# Refining a nanobody against a sensor histidine kinase

The starting design is a nanobody modelled against the strands and adjoining loops of a sensor histidine kinase from Nocardioides.

Target: MLTTVNADSDRLSRLIAELLDVARIDTGRLSLFPRPADLEVLVQRVVESVRAGTSRPVVLLVSRPLPEAHVDPDKFTQVITNLIENGIRHGEGVVSVSLAALPAEADFSGVLLTVDDEGDGIPEEMRRRVFTKFWKHGERGGSGLGMYIVNGLVRAHGGVLTIDDSPAGGARISIAWPQDDRRQM

Starting nanobody: QVQLQESGGGLVQPGGSLRLSCAASGSTFSDSVFGWYRQDPGKGRELVALILPDGQEYYAGSVKGRFTISRDNAKNTVYLEMSSLKPEDTAVYYCNAFRLGPGFEIKHFWGQGTQVTVSS

Modelled complex:
């Protein structure tokens, strides 16, 4: 009985936090406190935390060396957590998180983060719709706010988010994170 | 680059055991994540087991407690010990290796597969 009440309270608290983030995104009042950060350290902590709550393999792959990225660490953590949980919820098999320096040809210097799953992927015709509020696919959808929040936070950091097919057969979500302050004015 | 060769498949009765082997050759064995996948004809691949470079292991729920993955870095070989086999385990089993390659891509390497058939 007490365990059930605590679990319901935790779920309500997470939903309230998501709704507040959505409201801030919609009104242009999202406050970021970015600083140079070591993304490998932040991602490692998230991966360790997520592993404790799932039997699905979550693997971190890093191509070193990495530059620091200019991110709000709490918001970055929120983005990565949402992406990994989405891969667990909607994919199958391994969830792979990778970090590499952006190539010299990129529009800016920074870090490329990818999250790959091994499920059915995201059909090309659906890729614009996954960022809309309350978008769900099938019975395994959550609140439908996670990808909306991810896109809002990435754009607020001046990053670029794309969706592709994963080499493993599922979805690949890629985010280019700037090394320097590129926030939209 | 990694080349993978599976062996050890065959026909076995329900409740039986098999040991699959995956010999790896080429560059960095110790840095790769290794896995066993299985596939029924006309269906997608299913992850069966995974072993990370640090020895951490993962198993699909359908095989947990019955299958054991291991790696022998000295022999460049990955094993899948299968016990208490069921007809549902019938599939082609593929060895997989992956790592982050040059150019920032996850590179997957696959063997040709070995058939496991569980039938009375």
């Amino acid at each position: 009985m007490l365990t059930t009440v605590n679990a319901d309270s935790d779920r309500l608290s997470r939903l309230i936090a998501e709704l507040l983030d959505v409201a801030r995104i919609d009104t242009g009042r999202l406050s970021l406190f970015p600083r140079p950060a070591d993304l490998e350290v932040l991602v490692q902590r998230v991966v360790e935390s997520v592993r404790a709550g799932t039997s699905r393999p979550v693997v971190l792959l890093v191509s070193r060396p990495l530059p620091e990225a200019h991110v709000d660490p709490d918001k970055f953590t929120q983005v990565i957590t949402n992406l990994i949980e989405n891969g667990i919820r909607h994919g199958e098999g391994v969830v792979s998180v990778s970090l590499a320096a952006l190539p010299a040809e990129a529009d800016f210097s920074g870090v490329l983060l990818t999250v790959d799953d091994e499920g059915d992927g995201i059909p090309e015709e659906m890729r614009r719709r996954v960022f809309t509020k309350f978008w769900k696919h099938g019975e395994r959808g959550g609140s439908g706010l996670g990808m909306y929040i991810v896109n809002g936070l990435v754009r607020a950091h001046g990053g670029v988010l794309t969706i592709d097919d994963s080499p493993a057969g599922g979805a690949r979500i890629s985010i280019a994170w700037p090394q320097d302050d590129r926030r939209q004015m | 680059q990694v080349q993978l060769q599976e062996s050890g498949g065959g026909l076995v009765q329900p409740g039986g055991s098999l040991r699959l082997s995956c010999a790896a050759s080429g560059s960095t064995f110790s840095d790769s994540v290794f896995g066993w996948y299985r596939q029924d004809p006309g269906k997608g691949r299913e992850l069966v087991a995974l072993i990370l470079p640090d020895g951490q292991e993962y198993y699909a729920g359908s095989v947990k407690g019955r299958f054991t993955i291991s790696r022998d870095n000295a022999k460049n070989t990955v094993y899948l010990e299968m016990s208490s086999l069921k007809p549902e385990d019938t599939a082609v089993y593929y060895c997989n290796a992956f790592r982050l390659g040059p150019g920032f891509e996850i590179k997957h390497f696959w063997g040709q597969g070995t058939q496991v058939t569980v039938s009375s």

The nanobody's L47, L50, L52 and Y58 cover a largely nonpolar patch around target P57, V59 and V94, while its framework residue Y37 hydrogen-bonds to target E118. From CDR3, the third binding loop, F98, L100 and I106 gather around target L61.

All structures and binding outcomes here come from computation, not measurement. Numbering is sequential along each chain and follows no antibody scheme. Each candidate is made from the best nanobody so far, called the template.

## 1. Position 106

The change is I to L at position 106, where isoleucine rests against target L61. The prediction is a large gain in affinity, and the candidate becomes the template. Leucine lies against target D116 instead. The two side chains are the same size, so branching farther from the backbone probably gives a better fit.

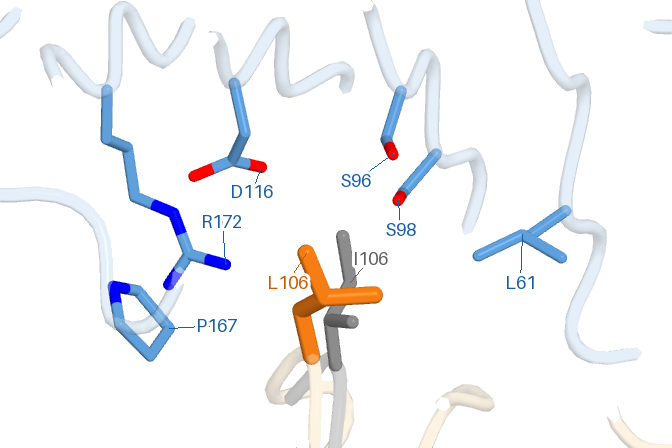
I to L at position 106 (old side chain gray, new orange), with target L61, D116 and R172 in blue. The close-ups each come from a single predicted structure, whose polar contacts are dashed; a bond that most other predictions lack is treated as absent in the text.

## 2. Position 100

The change is L to Y at position 100, where leucine touches target L61, V62 and S63. The substitution sharply reduces predicted affinity, so leucine stays. The candidate cannot be placed reliably on the target; perhaps the aromatic ring is too bulky for this site.

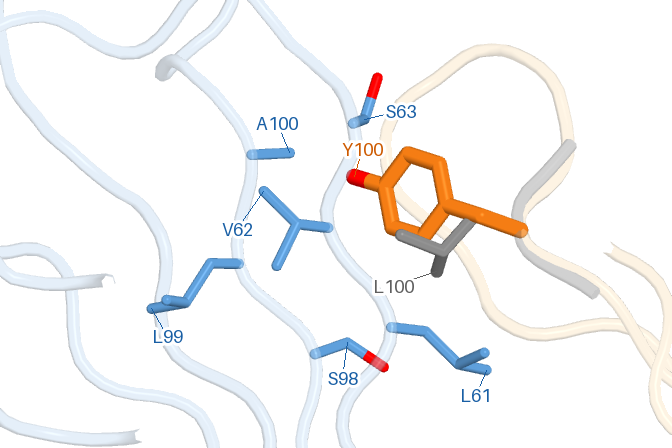
L to Y at position 100, with target L61, V62 and S63.

## 3. Position 98

Changing F to R at position 98 replaces a ring that contacts target L61. The variant's predicted affinity rises above the template's, and the change is kept. Arginine lies along target V94, hydrogen-bonds to S96 and forms a salt bridge with E118. The backbone of nanobody L106 also gains a hydrogen bond to target R172. A long chain with a positive tip appears to suit this partly nonpolar, partly acidic site.

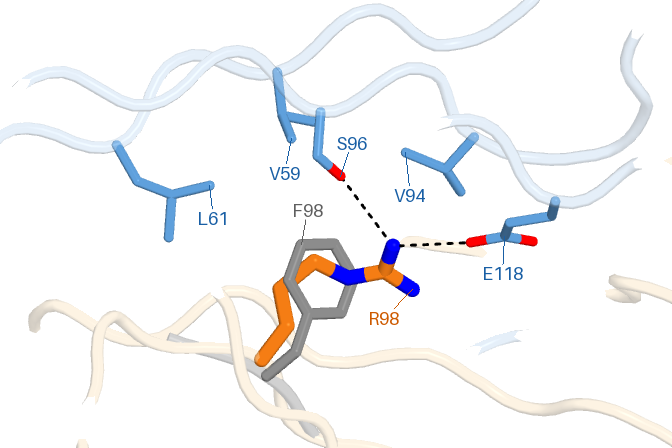
F to R at position 98, with target V94, S96 and E118.

## 4. Position 104

Changing F to Y at position 104 adds a hydroxyl to a ring touching target S63 and A100. The model suggests no real difference in affinity, and the template stands. Tyrosine keeps both contacts, so the hydroxyl seems to add little. Nanobody Y58 loses contact with target R56.

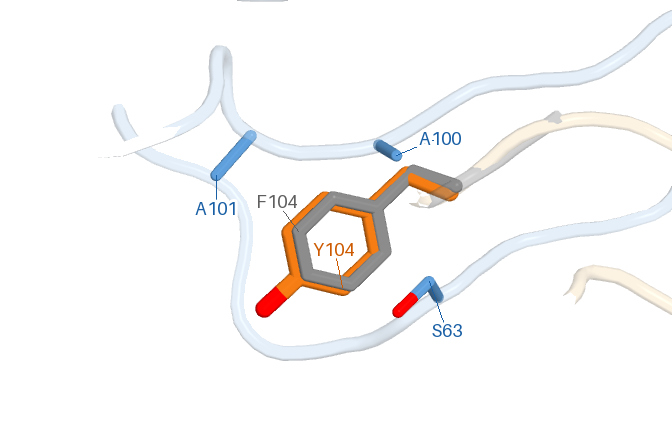
F to Y at position 104, with target S63 and A100.

## 5. Position 106

The change is L to G at position 106, where leucine meets target D116 and its backbone bonds to R172. The substitution greatly reduces predicted affinity and is dropped. No dependable binding geometry emerges. Glycine removes the side chain and frees the backbone, either of which could unsettle the loop.

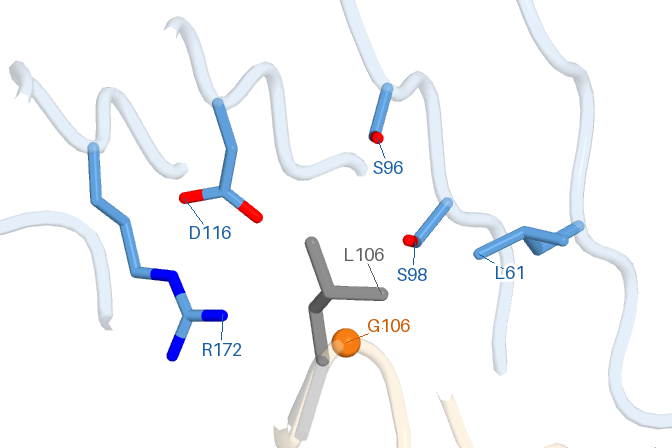
L to G at position 106, with target D116 and R172.

## 6. Positions 52, 58, 98 and 108

This candidate combines L to D at position 52, Y to F at 58, R to I at 98 and H to S at 108. On the target, the leucine touches V59, the tyrosine R56 and P57, the arginine V94, S96 and E118, and the histidine P167 and A168. Predicted affinity sinks far below that of the template, which is retained.

Aspartate gains a salt bridge with target R51, but isoleucine only grazes L61, serine finds no steady partner and phenylalanine keeps only P57. Nanobody Y37 and L47 also lose contacts. The losses probably outweigh the new bridge, though no single change can be blamed.

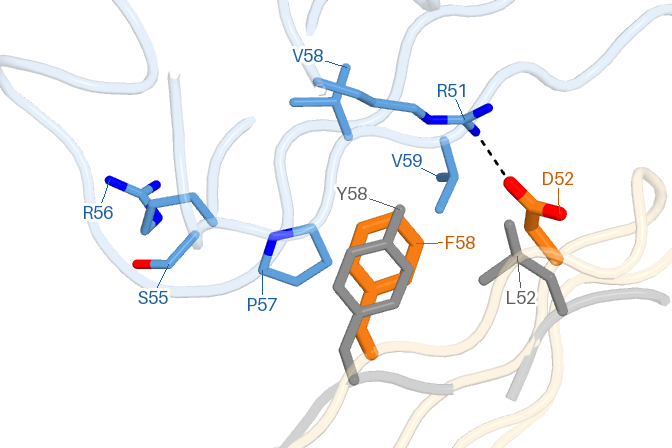
Y to F at position 58 and L to D at 52, with target R51, P57 and V59.

## 7. Position 98

The change is R to L at position 98, where arginine engages target V94, S96 and E118. The prediction is a large loss in affinity, so arginine stays. Leucine only brushes the nearby strands and can form neither the hydrogen bond nor the salt bridge, which likely explains the loss.

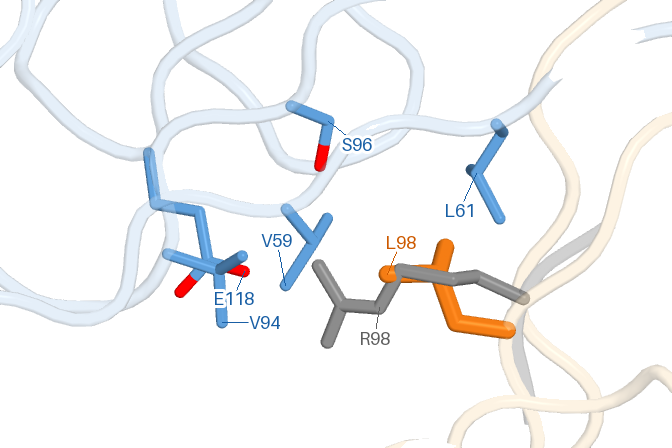
R to L at position 98, with target V94, S96 and E118.

## 8. Positions 50, 58, 99 and 100

The changes are L to M at position 50, Y to H at 58, R to K at 99 and L to P at 100. The first two original residues share target P57, the arginine skims target L61, and nanobody L100 covers target L61 through S63. Together the substitutions greatly reduce predicted affinity, and none is kept. The model finds no reliable placement. Proline may distort CDR3, but its effect is not isolated.

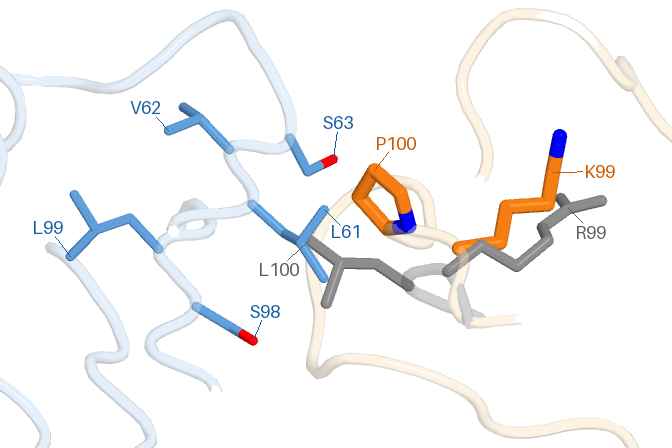
L to P at position 100 and R to K at 99, with target L61, V62 and S63.

## 9. Positions 50, 58, 104 and 106

This candidate carries L to K at position 50, Y to K at 58, F to Y at 104 and L to I at 106. The first two sites adjoin target P57, the third S63 and A100, and the fourth D116 and R172. Computed affinity falls far below the template's, and the candidate is discarded. Its placement is uncertain. Two lysines at a mostly nonpolar patch may be costly, as may reversing the change from candidate 1.

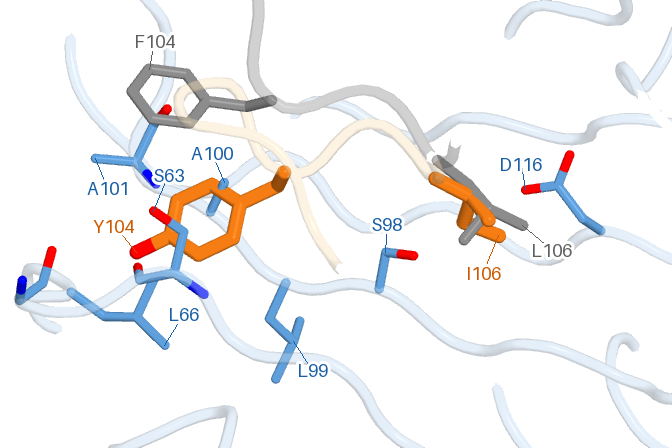
L to I at position 106 and F to Y at 104, overlaid on the template's pose, with target S63, A100 and D116.

## 10. Positions 99, 101, 104 and 108

The changes are R to L at position 99, G to Y at 101, F to Y at 104 and H to Y at 108. On the target, the arginine skims L61, the glycine has no lasting contact, the phenylalanine meets S63 and A100, and the histidine meets P167 and A168. The prediction is a gain in affinity, and all four changes enter the template.

Nanobody Y108 keeps histidine's partners and adds packing and a hydrogen bond with target D116. Nanobody Y104 shifts to target P103 and L112, while positions 99 and 101 still make little or no contact. Nanobody E105 gains a salt bridge with target R172, and nanobody L106 trades target D116 for L61. The tyrosine at 108 plausibly helps, but the credit belongs to the set.

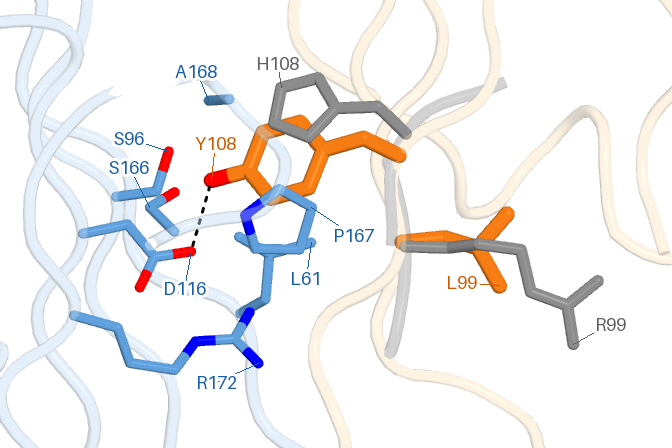
H to Y at position 108 and R to L at 99, with target L61, D116, P167 and A168.

## 11. Position 58

The change is Y to F at position 58, where tyrosine now hydrogen-bonds to target R51 and rests on P57. The substitution is about neutral for predicted affinity and is not adopted. Phenylalanine keeps the proline contact, suggesting that the lost hydrogen bond matters little.

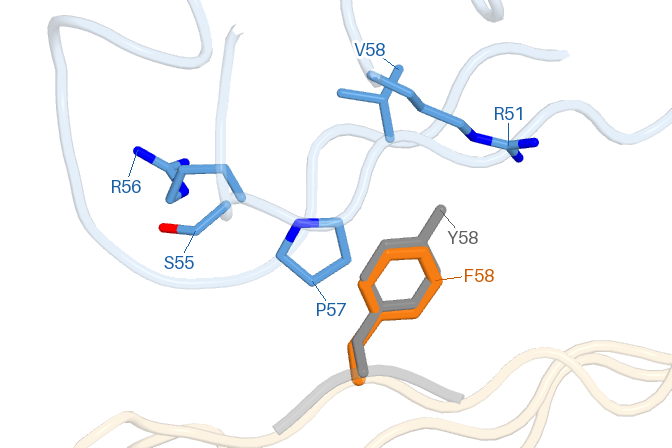
Y to F at position 58, with target R51 and P57.

## 12. Position 98

Changing R to A at position 98 shortens the side chain that reaches target V94, S96 and E118. Predicted affinity drops far below the template's, so arginine remains. Alanine makes only a glancing contact with target L61, and nanobody Y108 moves its hydrogen bond from target D116 to S96. That shift apparently cannot replace arginine's reach and charge.

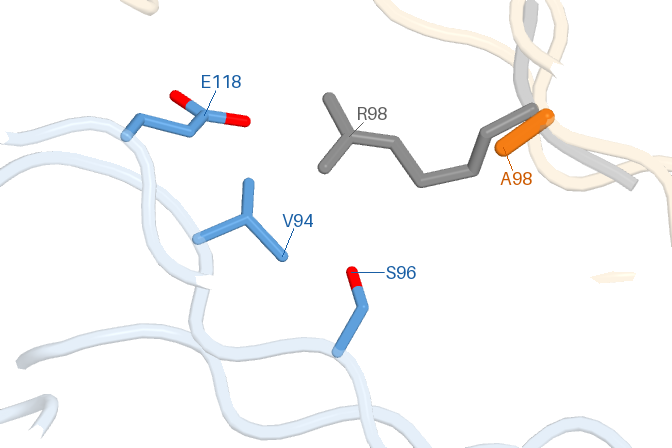
R to A at position 98, with target V94, S96 and E118.

## 13. Position 50

The change is L to Y at position 50, where leucine sits against target P57 and V94. The model indicates a large loss in affinity, and leucine is retained. Tyrosine trades target V94 for V59, and nanobody Y58 loses its bond to target R51. The larger ring probably fits poorly in leucine's place.

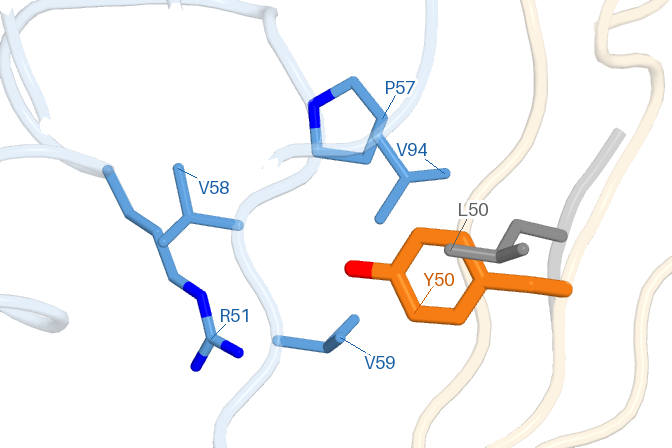
L to Y at position 50, with target P57, V59 and V94.

## 14. Position 99

The change is L to F at position 99, where leucine just reaches target L61. The substitution is essentially neutral for predicted affinity, leaving the template unchanged. Phenylalanine is equally peripheral, which may explain the tolerance. A new hydrogen bond from the nanobody's G103 backbone to target S63 brings no evident benefit.

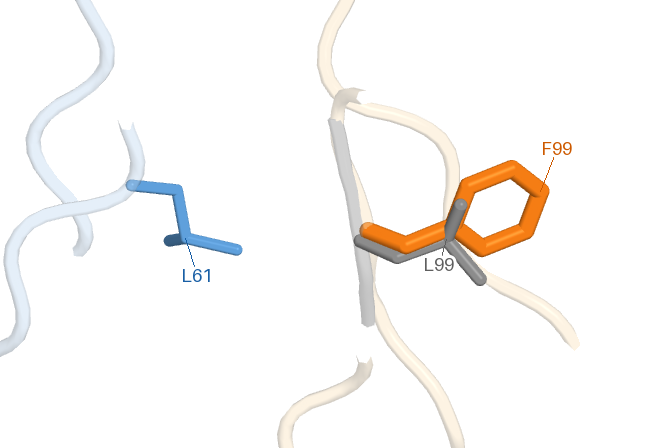
L to F at position 99, with target L61.

## 15. Position 52

The change is L to M at position 52, where leucine contacts target V59. Predicted affinity stays level with that of the template, which is kept. Methionine makes the same contact, as seems reasonable for a flexible nonpolar chain of similar size.

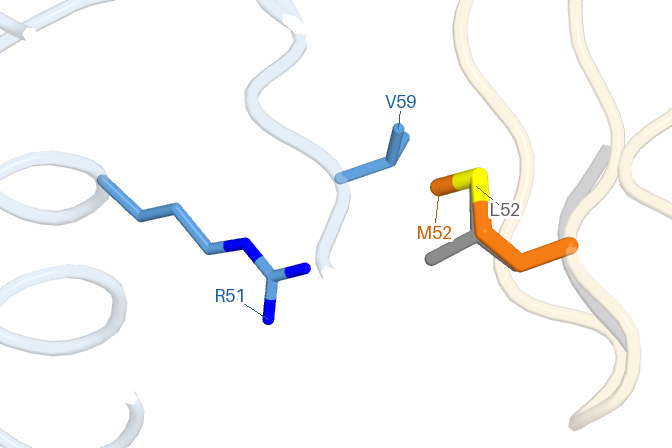
L to M at position 52, with target R51 and V59.

## 16. Position 52

Changing L to F at position 52 replaces the same leucine beside target V59. The prediction is a loss in affinity, so leucine stays. Phenylalanine still touches that valine, but nanobody Y58 loses its bond to target R51 and nanobody L106 parts from target L61. The rigid ring may nudge the wider interface out of position.

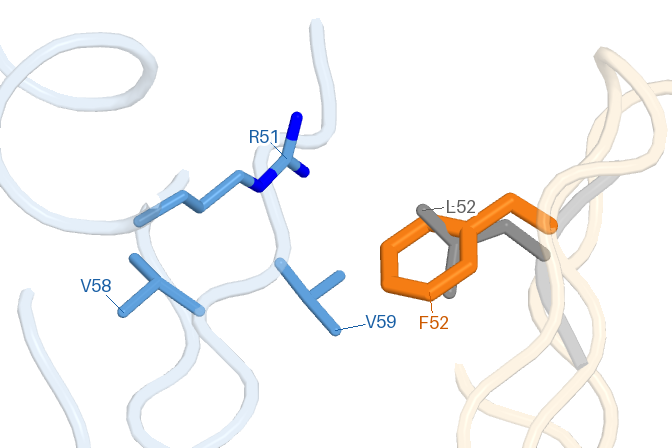
L to F at position 52, with target R51, V58 and V59.

## What the target wants from a binder

Candidate 10 is the best design, with predicted affinity far above the start. It carries L106 from candidate 1, R98 from candidate 3, and its own L99, Y101, Y104 and Y108. Its interface is modelled with confidence.

Final nanobody: QVQLQESGGGLVQPGGSLRLSCAASGSTFSDSVFGWYRQDPGKGRELVALILPDGQEYYAGSVKGRFTISRDNAKNTVYLEMSSLKPEDTAVYYCNARLLYPGYELKYFWGQGTQVTVSS

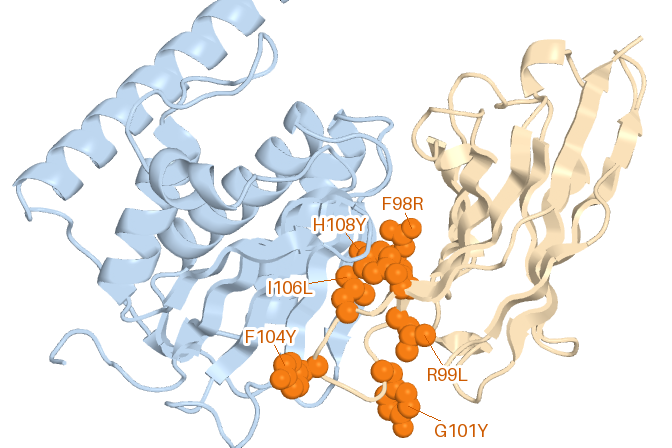
The final complex, with the target pale blue, the nanobody pale orange and the changed side chains as orange spheres.

The predictions favor arginine at nanobody position 98, reaching target S96 and E118, and leucine at positions 50, 100 and 106, fitted against the target's strands and the loop at P57. They also favor the combination that places nanobody Y108 at target D116 and nanobody Y104 at target P103 and L112. There is more freedom elsewhere on the nanobody: position 52 accepts leucine or methionine, 58 tyrosine or phenylalanine, and 99 leucine or phenylalanine.

The predictions argue against a nonpolar residue at nanobody position 98, glycine or isoleucine at 106, and an aromatic ring in place of leucine at 50, 52 or 100.